The starting design was a 79-residue minibinder directed at a phage protein.

Target sequence: MKIKIEKEMNLPELIQWAWDNPKLSGNKRFYSNDVERNCCVTFDVDSILCNVTGYVSINDKFTVQEEI

Starting design: HQEQEELEEEIRRMRKKIILAIVSAKIELGLPANFQVSVESTSSELKSFVERNFPSPESESARNELIEMVKELEKLENQ

The two are predicted to dock like this:
């Protein structure tokens, strides 16, 4: 059984992670941990195109799951 | 054929580097967040993106640094 871990990362880190993990990021939505800011990041099926909407600040973090 | 593959890989790495620098600069400067970026963007497309997204005097230093990176990408594209 694979172990799932969570990572927090900022927006540049999320984008790099998505490029490195297209099966986990493709066609997915990622919301900032600050729900009042309502920042949404999406990636297309191959994680080639990244779309950012809403409000992003230096303090916004995103949580992703990885399996080890 | 192998030299062309290495060049294409270097170009892709440079595109990614520029995109991450753009996003980091937008966040640091508190610029608007509604944007779209692609790892397949050419130097011309990235230049247009930087010029549109860093227009004000307080973003001019970041804009100039990003444009220099885009010029480096352009040189790679034209090899």
């Amino acid at each position: 059984m694979k172990i799932k871990i969570e990572k927090e990362m900022n927006l540049p880190e999320l984008i790099q992670w998505a490029w490195d993990n297209p099966k986990l990021s493709g066609n997915k939505r990622f919301y900032s941990n600050d729900v009042e800011r309502n920042c949404c990041v999406t990636f297309d099926v191959d994680s080639i195109l990244c779309n950012v909407t809403g409000y992003v600040s230096i303090n916004d973090k995103f949580t992703v799951q990885e399996e080890i | 054929h192998q030299e062309q593959e290495e060049l294409e890989e270097e170009i892709r790495r440079m595109r990614k580097k520029i995109i991450l620098a753009i996003v980091s600069a937008k966040i640091e400067l508190g610029l608007p967040a509604n944007f779209q970026v692609s790892v397949e963007s050419t130097s011309s497309e990235l230049k247009s993106f930087v010029e549109r997204n860093f227009p004000s005097p307080e973003s001019e230093s970041a804009r100039n640094e990003l444009i220099e990176m885009v010029k480096e990408l352009e040189k790679l594209e034209n090899q």

The binder met the target in two ways. Along its first helix, K16, I19, L20, V23 and I27 covered a largely hydrophobic target surface that included L11, P12, I15 and W19. The binder's stretch from A33 to E40 ran beside target residues I48 to V56, forming a short strand with backbone hydrogen bonds to the target. All structures and outcomes described here came from structure prediction, and real binding may differ.

## Trial 1: K16R

Binder K16, in the first helix, lay against target W19. With arginine in its place, the design was expected to be a stronger binder, and it became the working design. R16 kept the W19 contact and added a salt bridge to target D20, although binder I27 lost touch with target S57. Arginine's longer reach probably let it serve both the ring and the acid.

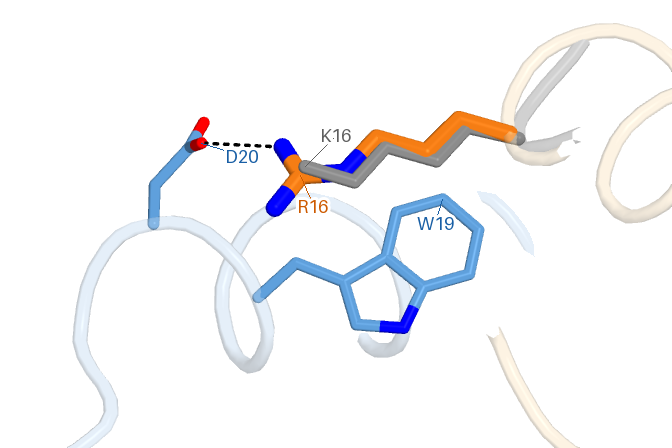
K16R beside target W19 and D20, with the old side chain in gray, the new one in orange and target residues in blue. The close-ups each come from a single predicted structure, whose polar contacts are dashed; the text counts only contacts that most of the models share.

## Trial 2: V23W

Binder V23 sat against target L11, P12 and I15. Tryptophan here made the modelled interaction much weaker, and valine was kept. W23 reached target V52 but left P12, while binder F35 lost its packing with V52 and the R16 salt bridge disappeared. The large ring probably crowded the space between the binder's helix and strand.

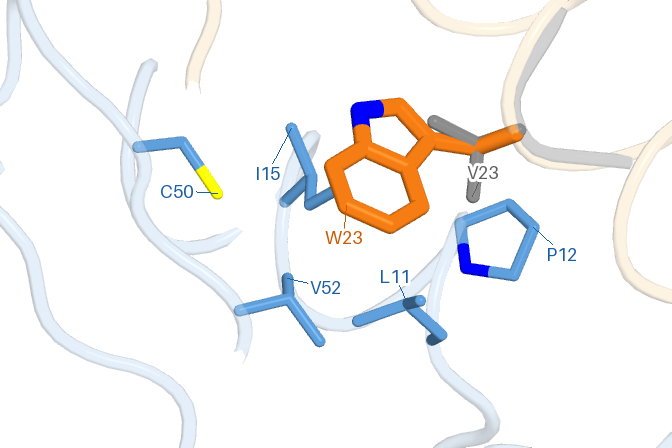
V23W with target L11, P12, I15, C50 and V52.

## Trial 3: Q36R

This change put arginine at binder Q36, a strand residue resting on target L49. The modelled interaction was essentially unchanged, and the change was not adopted. R36 rested on L49 too, suggesting that either long side chain could supply this contact and that the charge added little.

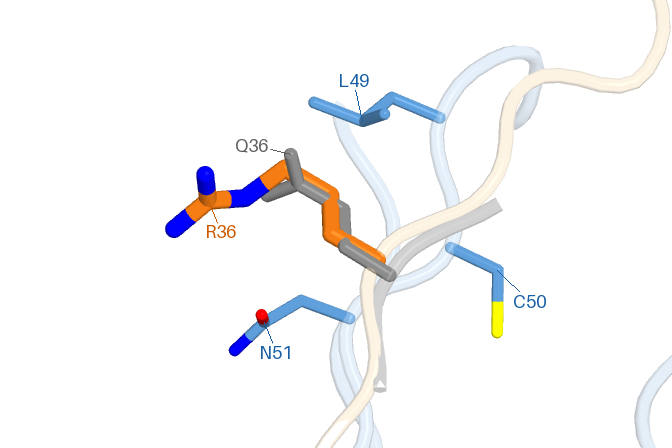
Q36R with target L49, C50 and N51.

## Trial 4: L20H

Binder L20 spanned target P12, I15, Q16 and W19. The histidine variant was expected to bind about as well as the working design, which kept leucine. H20 touched only P12 and Q16, but binder R16 gained hydrogen bonds to target Q16. These may have offset the lost hydrophobic packing.

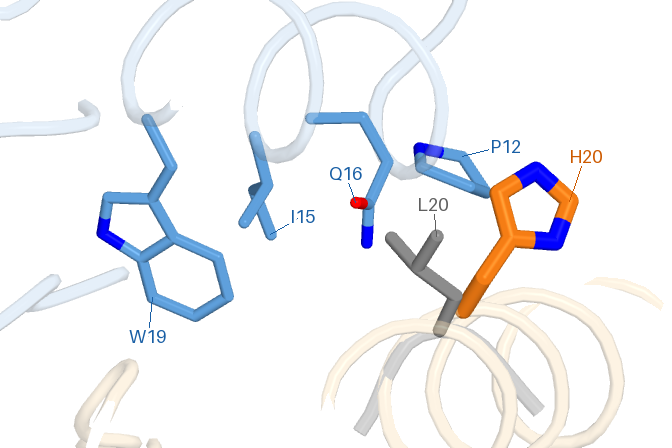
L20H with target P12, I15, Q16 and W19.

## Trial 5: A33Q

In the loop before the binder's strand, A33 touched target Y55 and V56. The modelled interaction got stronger with glutamine, and this change was carried forward. Q33 lay against target L11, V52 and V56 and formed a backbone hydrogen bond with G54. Binder P32 took over the Y55 contact, while binder I27 lost L11. The longer side chain probably filled space that alanine could not reach and helped seat the loop.

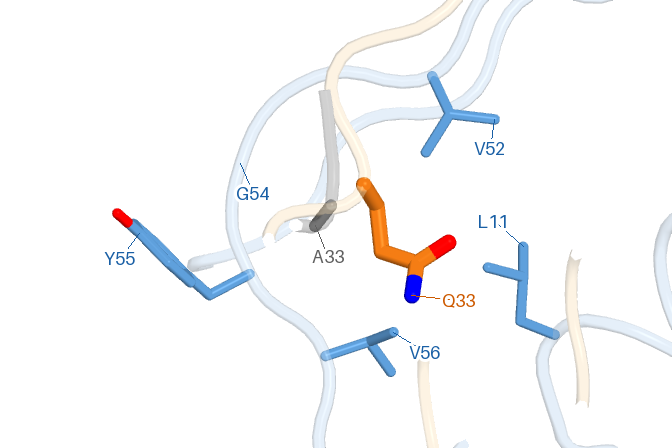
A33Q with target L11, V52, G54, Y55 and V56.

## Trial 6: V39I

Binder V39, just past the strand, touched target W19 and I48 and shared a backbone hydrogen bond with I48. Isoleucine gave what was expected to be a much weaker binder and was discarded. I39 kept those contacts, but binder L20 lost target W19, binder P32 lost target Y55, and the bond from binder Q33 to target G54 broke. An extra methyl group in a tight site may have shifted the whole binder.

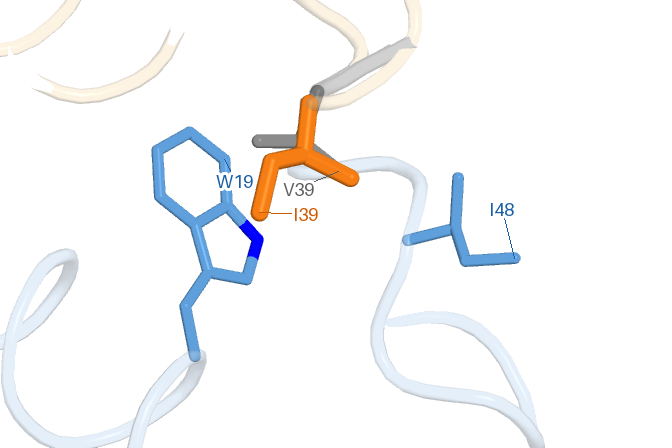
V39I with target W19 and I48.

## Trial 7: V23A

Binder V23, in contact with target L11, P12 and I15, was shortened to alanine. The modelled interaction became far weaker, so the working design stood. A23 only grazed P12 and I15. Binder I27 regained L11, but binder Q33 lost it, and binder P32 came away from target Y55. In this setting, alanine probably left a hydrophobic gap that its neighbours did not adequately fill.

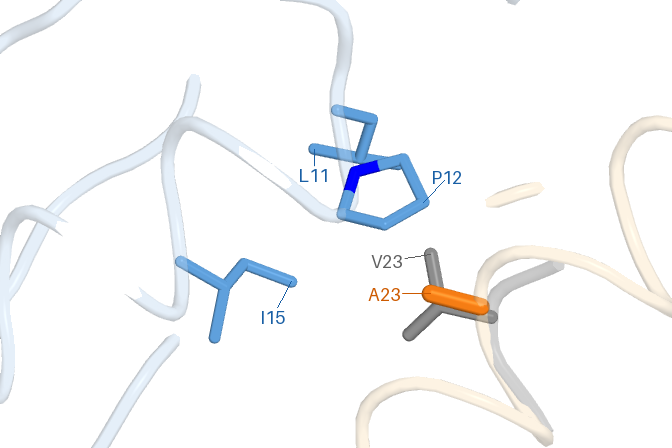
V23A with target L11, P12 and I15.

## Trial 8: F35K

Binder F35 met target V52 through both side-chain packing and a backbone hydrogen bond. With lysine, the design was expected to be a weaker binder, and it was dropped. K35 lost both interactions and merely brushed target L49, C50 and N51. Binder Q36 moved from L49 to pair with C50, and binder N34 lost its bond to target G54. The strand appeared to slip once the aromatic ring was gone.

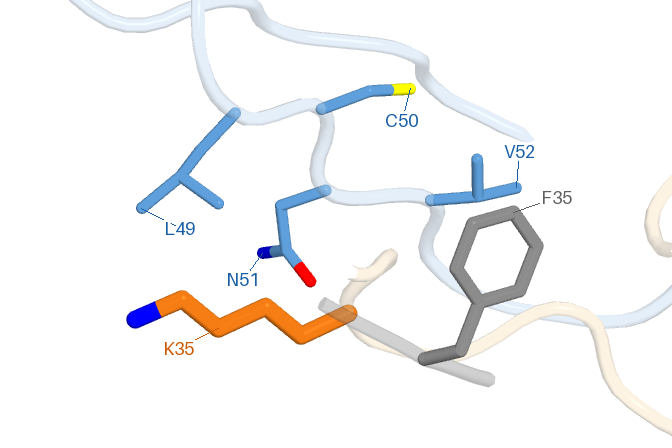
F35K with target L49, C50, N51 and V52.

## Trial 9: I67L

Leucine replaced binder I67, which sat in the third helix with no lasting hold on the target. This left the modelled interaction about the same, and isoleucine stayed. L67 was likewise off the interface, where a conservative swap probably mattered little.

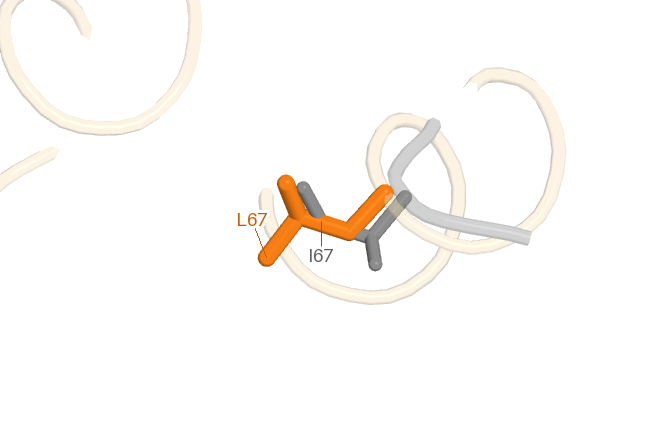
I67L, with no target residue near enough to draw.

## Trial 10: R16Y, L20Y and Q33N

These changes involved binder R16, which engaged target W19 and D20; binder L20, which covered target P12, I15, Q16 and W19; and binder Q33, which met target L11, V52, G54 and V56. Together they made the modelled interaction much weaker, and none was kept.

Y16 touched target Q16 and W19 and hydrogen-bonded to D20, whose salt bridge passed to binder R12. Y20 reached only target P12 and E13, and N33 engaged only target V56. Reduced cover of the hydrophobic surface was a plausible cause, but no single change could be blamed.

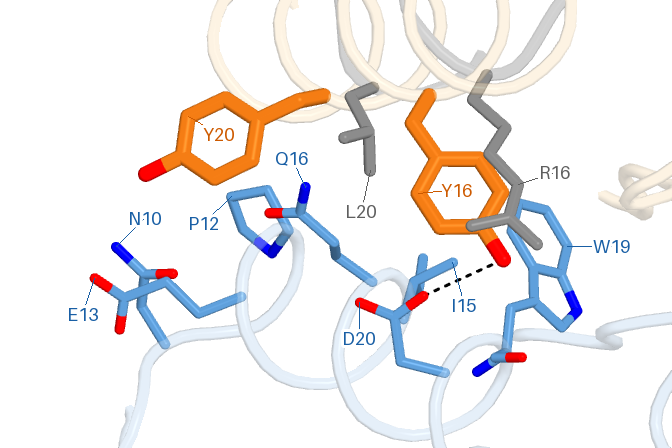
R16Y and L20Y with target P12, E13, I15, Q16, W19 and D20.

## Trial 11: E65S

Binder E65, another third-helix residue away from the interface, became serine. The variant was expected to be neither a stronger nor a weaker binder and was not taken up. S65 also stayed clear of the target, which probably explained why removing the charge had little effect.

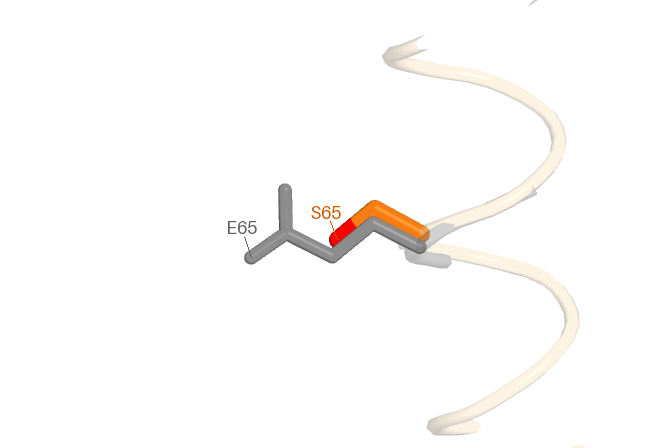
E65S, with no target residue close enough to show.

## Trial 12: P32D

Binder P32 leaned on target Y55 from the loop. When it became aspartate, the modelled interaction got weaker, so proline remained. D32 still touched Y55, but neighbouring Q33 lost target L11 and V56. Proline's rigidity may have held the loop in a shape that directed Q33 toward them.

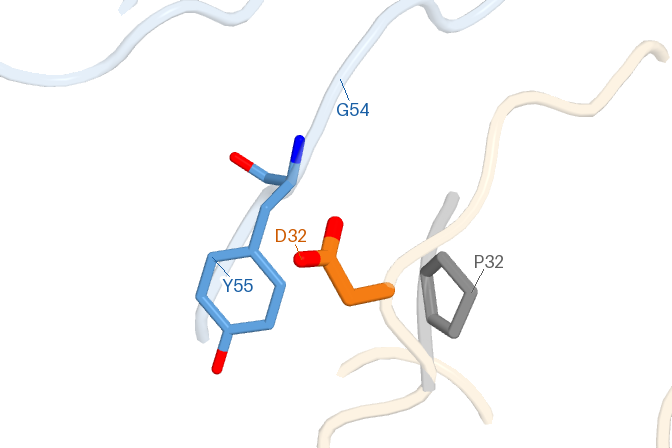
P32D with target G54 and Y55.

## Trial 13: V37A

Binder V37, whose backbone hydrogen-bonded to target C50, was trimmed to alanine. The result was expected to be a weaker binder and was set aside. The bond survived, and the contacts offered no explanation. One possibility was that valine, being branched at its beta carbon, supported the strand conformation better.

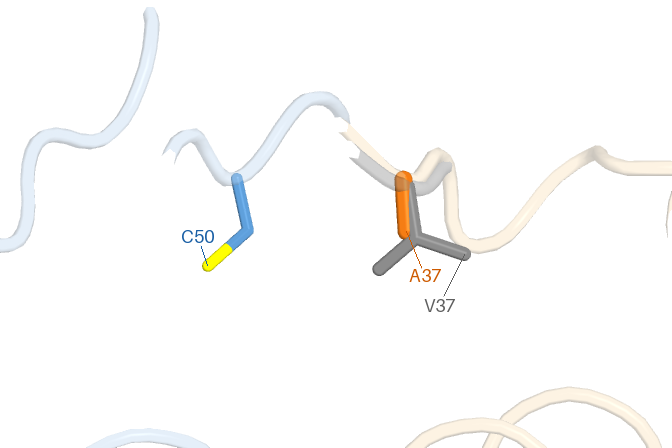
V37A with target C50.

## Trial 14: V39T

Threonine replaced binder V39, which lay against target W19 and I48. The modelled interaction weakened, and valine was retained. T39 kept the W19 contact and the backbone bond to I48 but lost its packing with I48. Threonine has nearly valine's shape, so its hydroxyl was probably a poor match for this nonpolar site.

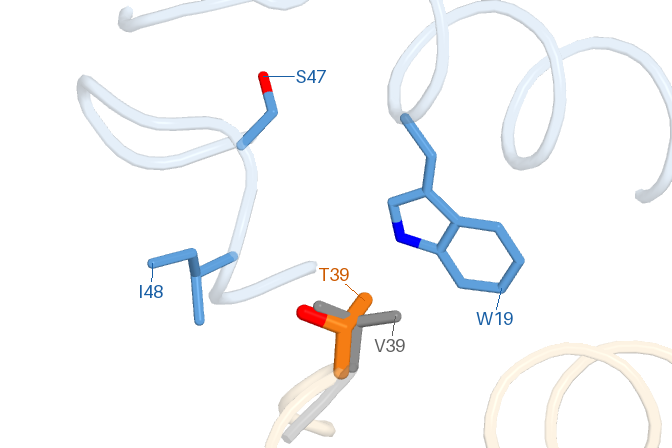
V39T with target W19, S47 and I48.

## Trial 15: Q2M, V23A and F35Y

Binder Q2 lay away from the target, binder V23 touched target L11, P12 and I15, and binder F35 packed and hydrogen-bonded with target V52. With all three changed, the design was expected to be a stronger binder, and it became the working design.

M2 remained off the interface, A23 touched only L11, and Y35 kept both interactions with V52. Since V23A alone had been strongly unfavorable, its effect apparently depended on the accompanying changes. The slightly larger tyrosine may have used room freed by alanine, but the contacts did not establish this, and neither F35Y nor Q2M was tried alone.

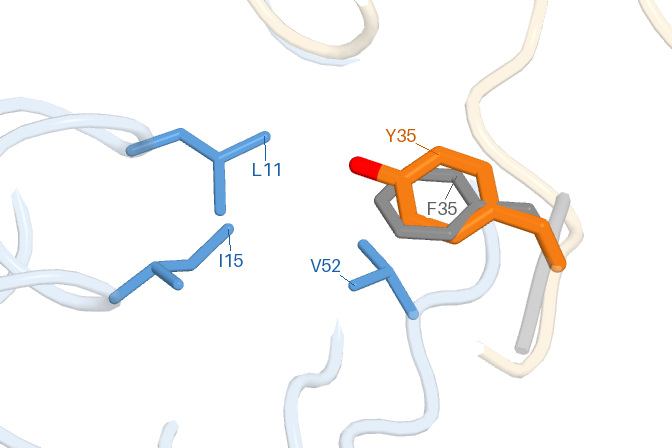
F35Y with target L11, I15 and V52.

## Trial 16: Q33L, N34D and Y35F

Binder Q33 met target L11, V52, G54 and V56, binder N34 now hydrogen-bonded to the backbone of both V52 and G54, and binder Y35 held V52. The modelled interaction was far weaker after these changes, which were all discarded.

L33 lost L11 and the G54 bond, D34 lost the V52 bond, and the salt bridge from binder R16 to target D20 vanished. F35 kept tyrosine's contacts. Poorer backbone pairing may have contributed, as may the return of phenylalanine alongside binder A23, but these effects could not be separated.

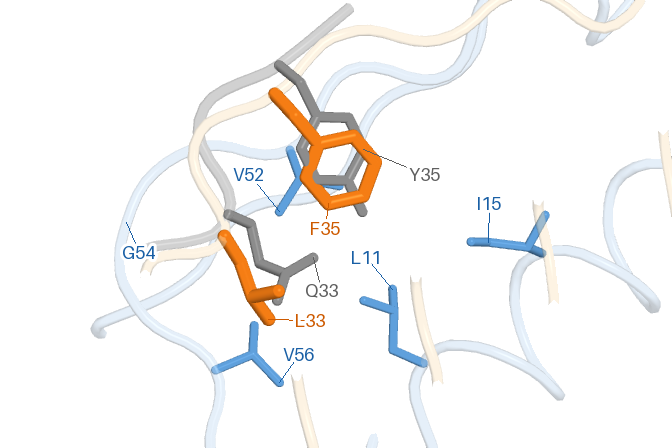
Q33L and Y35F with target L11, I15, V52, G54 and V56.

## Trial 17: L20Q

Glutamine replaced binder L20, which covered target P12, I15, Q16 and W19. This design was expected to be a much weaker binder, and leucine stayed. Q20 touched P12 and hydrogen-bonded to Q16 but left I15 and W19, although binder V37 gained a W19 contact. Histidine had given up the same packing at little cost in an earlier working design, perhaps because its ring and the accompanying R16 hydrogen bonds compensated better.

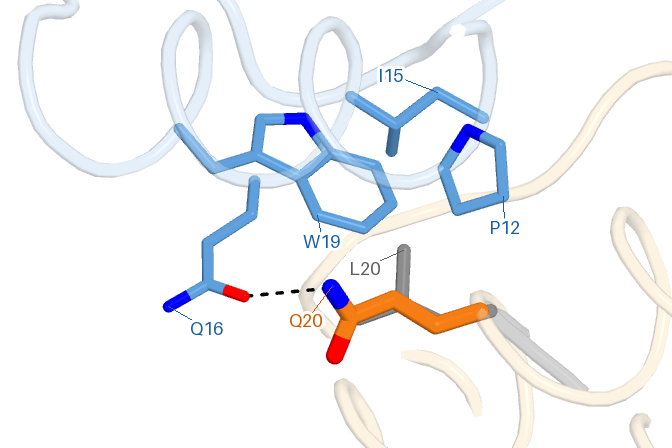
L20Q with target P12, I15, Q16 and W19.

## Trial 18: I27S, P32Y and N34M

Binder I27 now touched target L11, P12, V56, S57 and I58, binder P32 leaned on target Y55, and binder N34 hydrogen-bonded to target V52 and G54. The combined changes greatly weakened the modelled interaction and were not carried forward.

S27 retained only S57 and a new backbone bond with I58. Y32 touched G54 and Y55, while M34 made only glancing contact with target V52 and T53. Binder Q33 lost L11 and V52, and the R16 salt bridge broke. Lost hydrophobic bulk and lost strand bonds were both plausible causes.

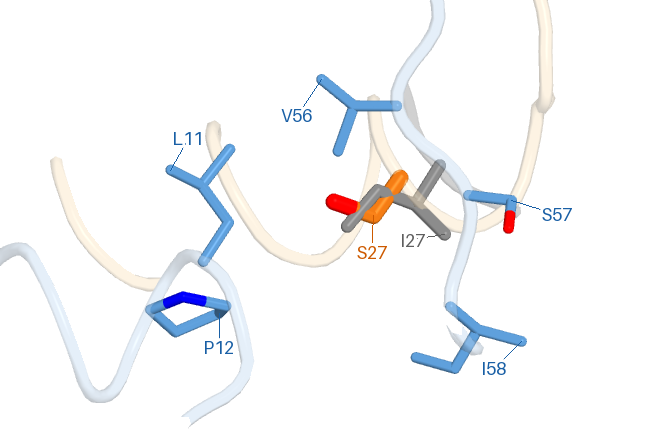
I27S with target L11, P12, V56, S57 and I58.

## Trial 19: V37I

Binder V37, paired through its backbone with target C50, became isoleucine. The modelled interaction showed no clear change, so valine was kept. I37 made the same bond. Taken with the alanine result, this suggested that the position suited a beta-branched side chain and had room for a slightly larger one.

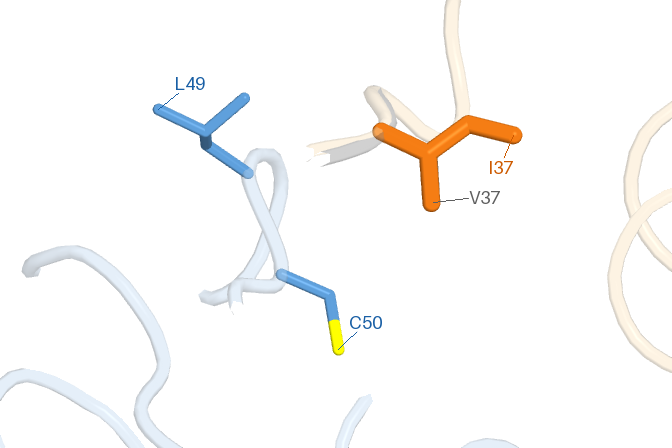
V37I with target L49 and C50.

## The final design and what the target favored

The best design was that of trial 15, carrying Q2M, K16R, V23A, A33Q and F35Y. It was expected to be a much stronger binder than the starting design, and its interface was predicted with confidence.

Final design: HMEQEELEEEIRRMRRKIILAIASAKIELGLPQNYQVSVESTSSELKSFVERNFPSPESESARNELIEMVKELEKLENQ

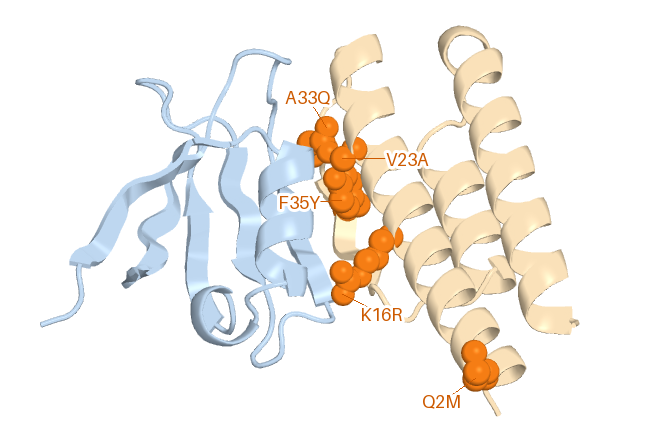
The final complex, with the target in pale blue, the binder in pale orange and side chains that differ from the start as orange spheres.

The predictions favored a binder that covered the target's hydrophobic surface with a helix while pairing a strand with its backbone. On the binder's helix, they favored arginine at 16, reaching target W19 and D20, and leucine at 20, where histidine was tolerated but glutamine was not. Binder I19 and I27 supplied further hydrophobic contact, though neither was changed alone. Position 23 suited a small nonpolar residue: valine alongside F35, or alanine in the company of Y35 and M2.

In the binder's loop and strand, the predictions favored proline at 32, glutamine at 33 and an aromatic ring at 35 against target V52, with hydrogen bonds to the backbone of target I48, C50, V52 and G54 preserved. Position 37 suited valine or isoleucine, whereas 39 preferred valine to both a larger and a more polar substitute. The changes to avoid were added bulk at binder positions 23 and 39, aspartate at 32, lysine at 35 and alanine at 37, while those tried at 36, 65 and 67 made little predicted difference.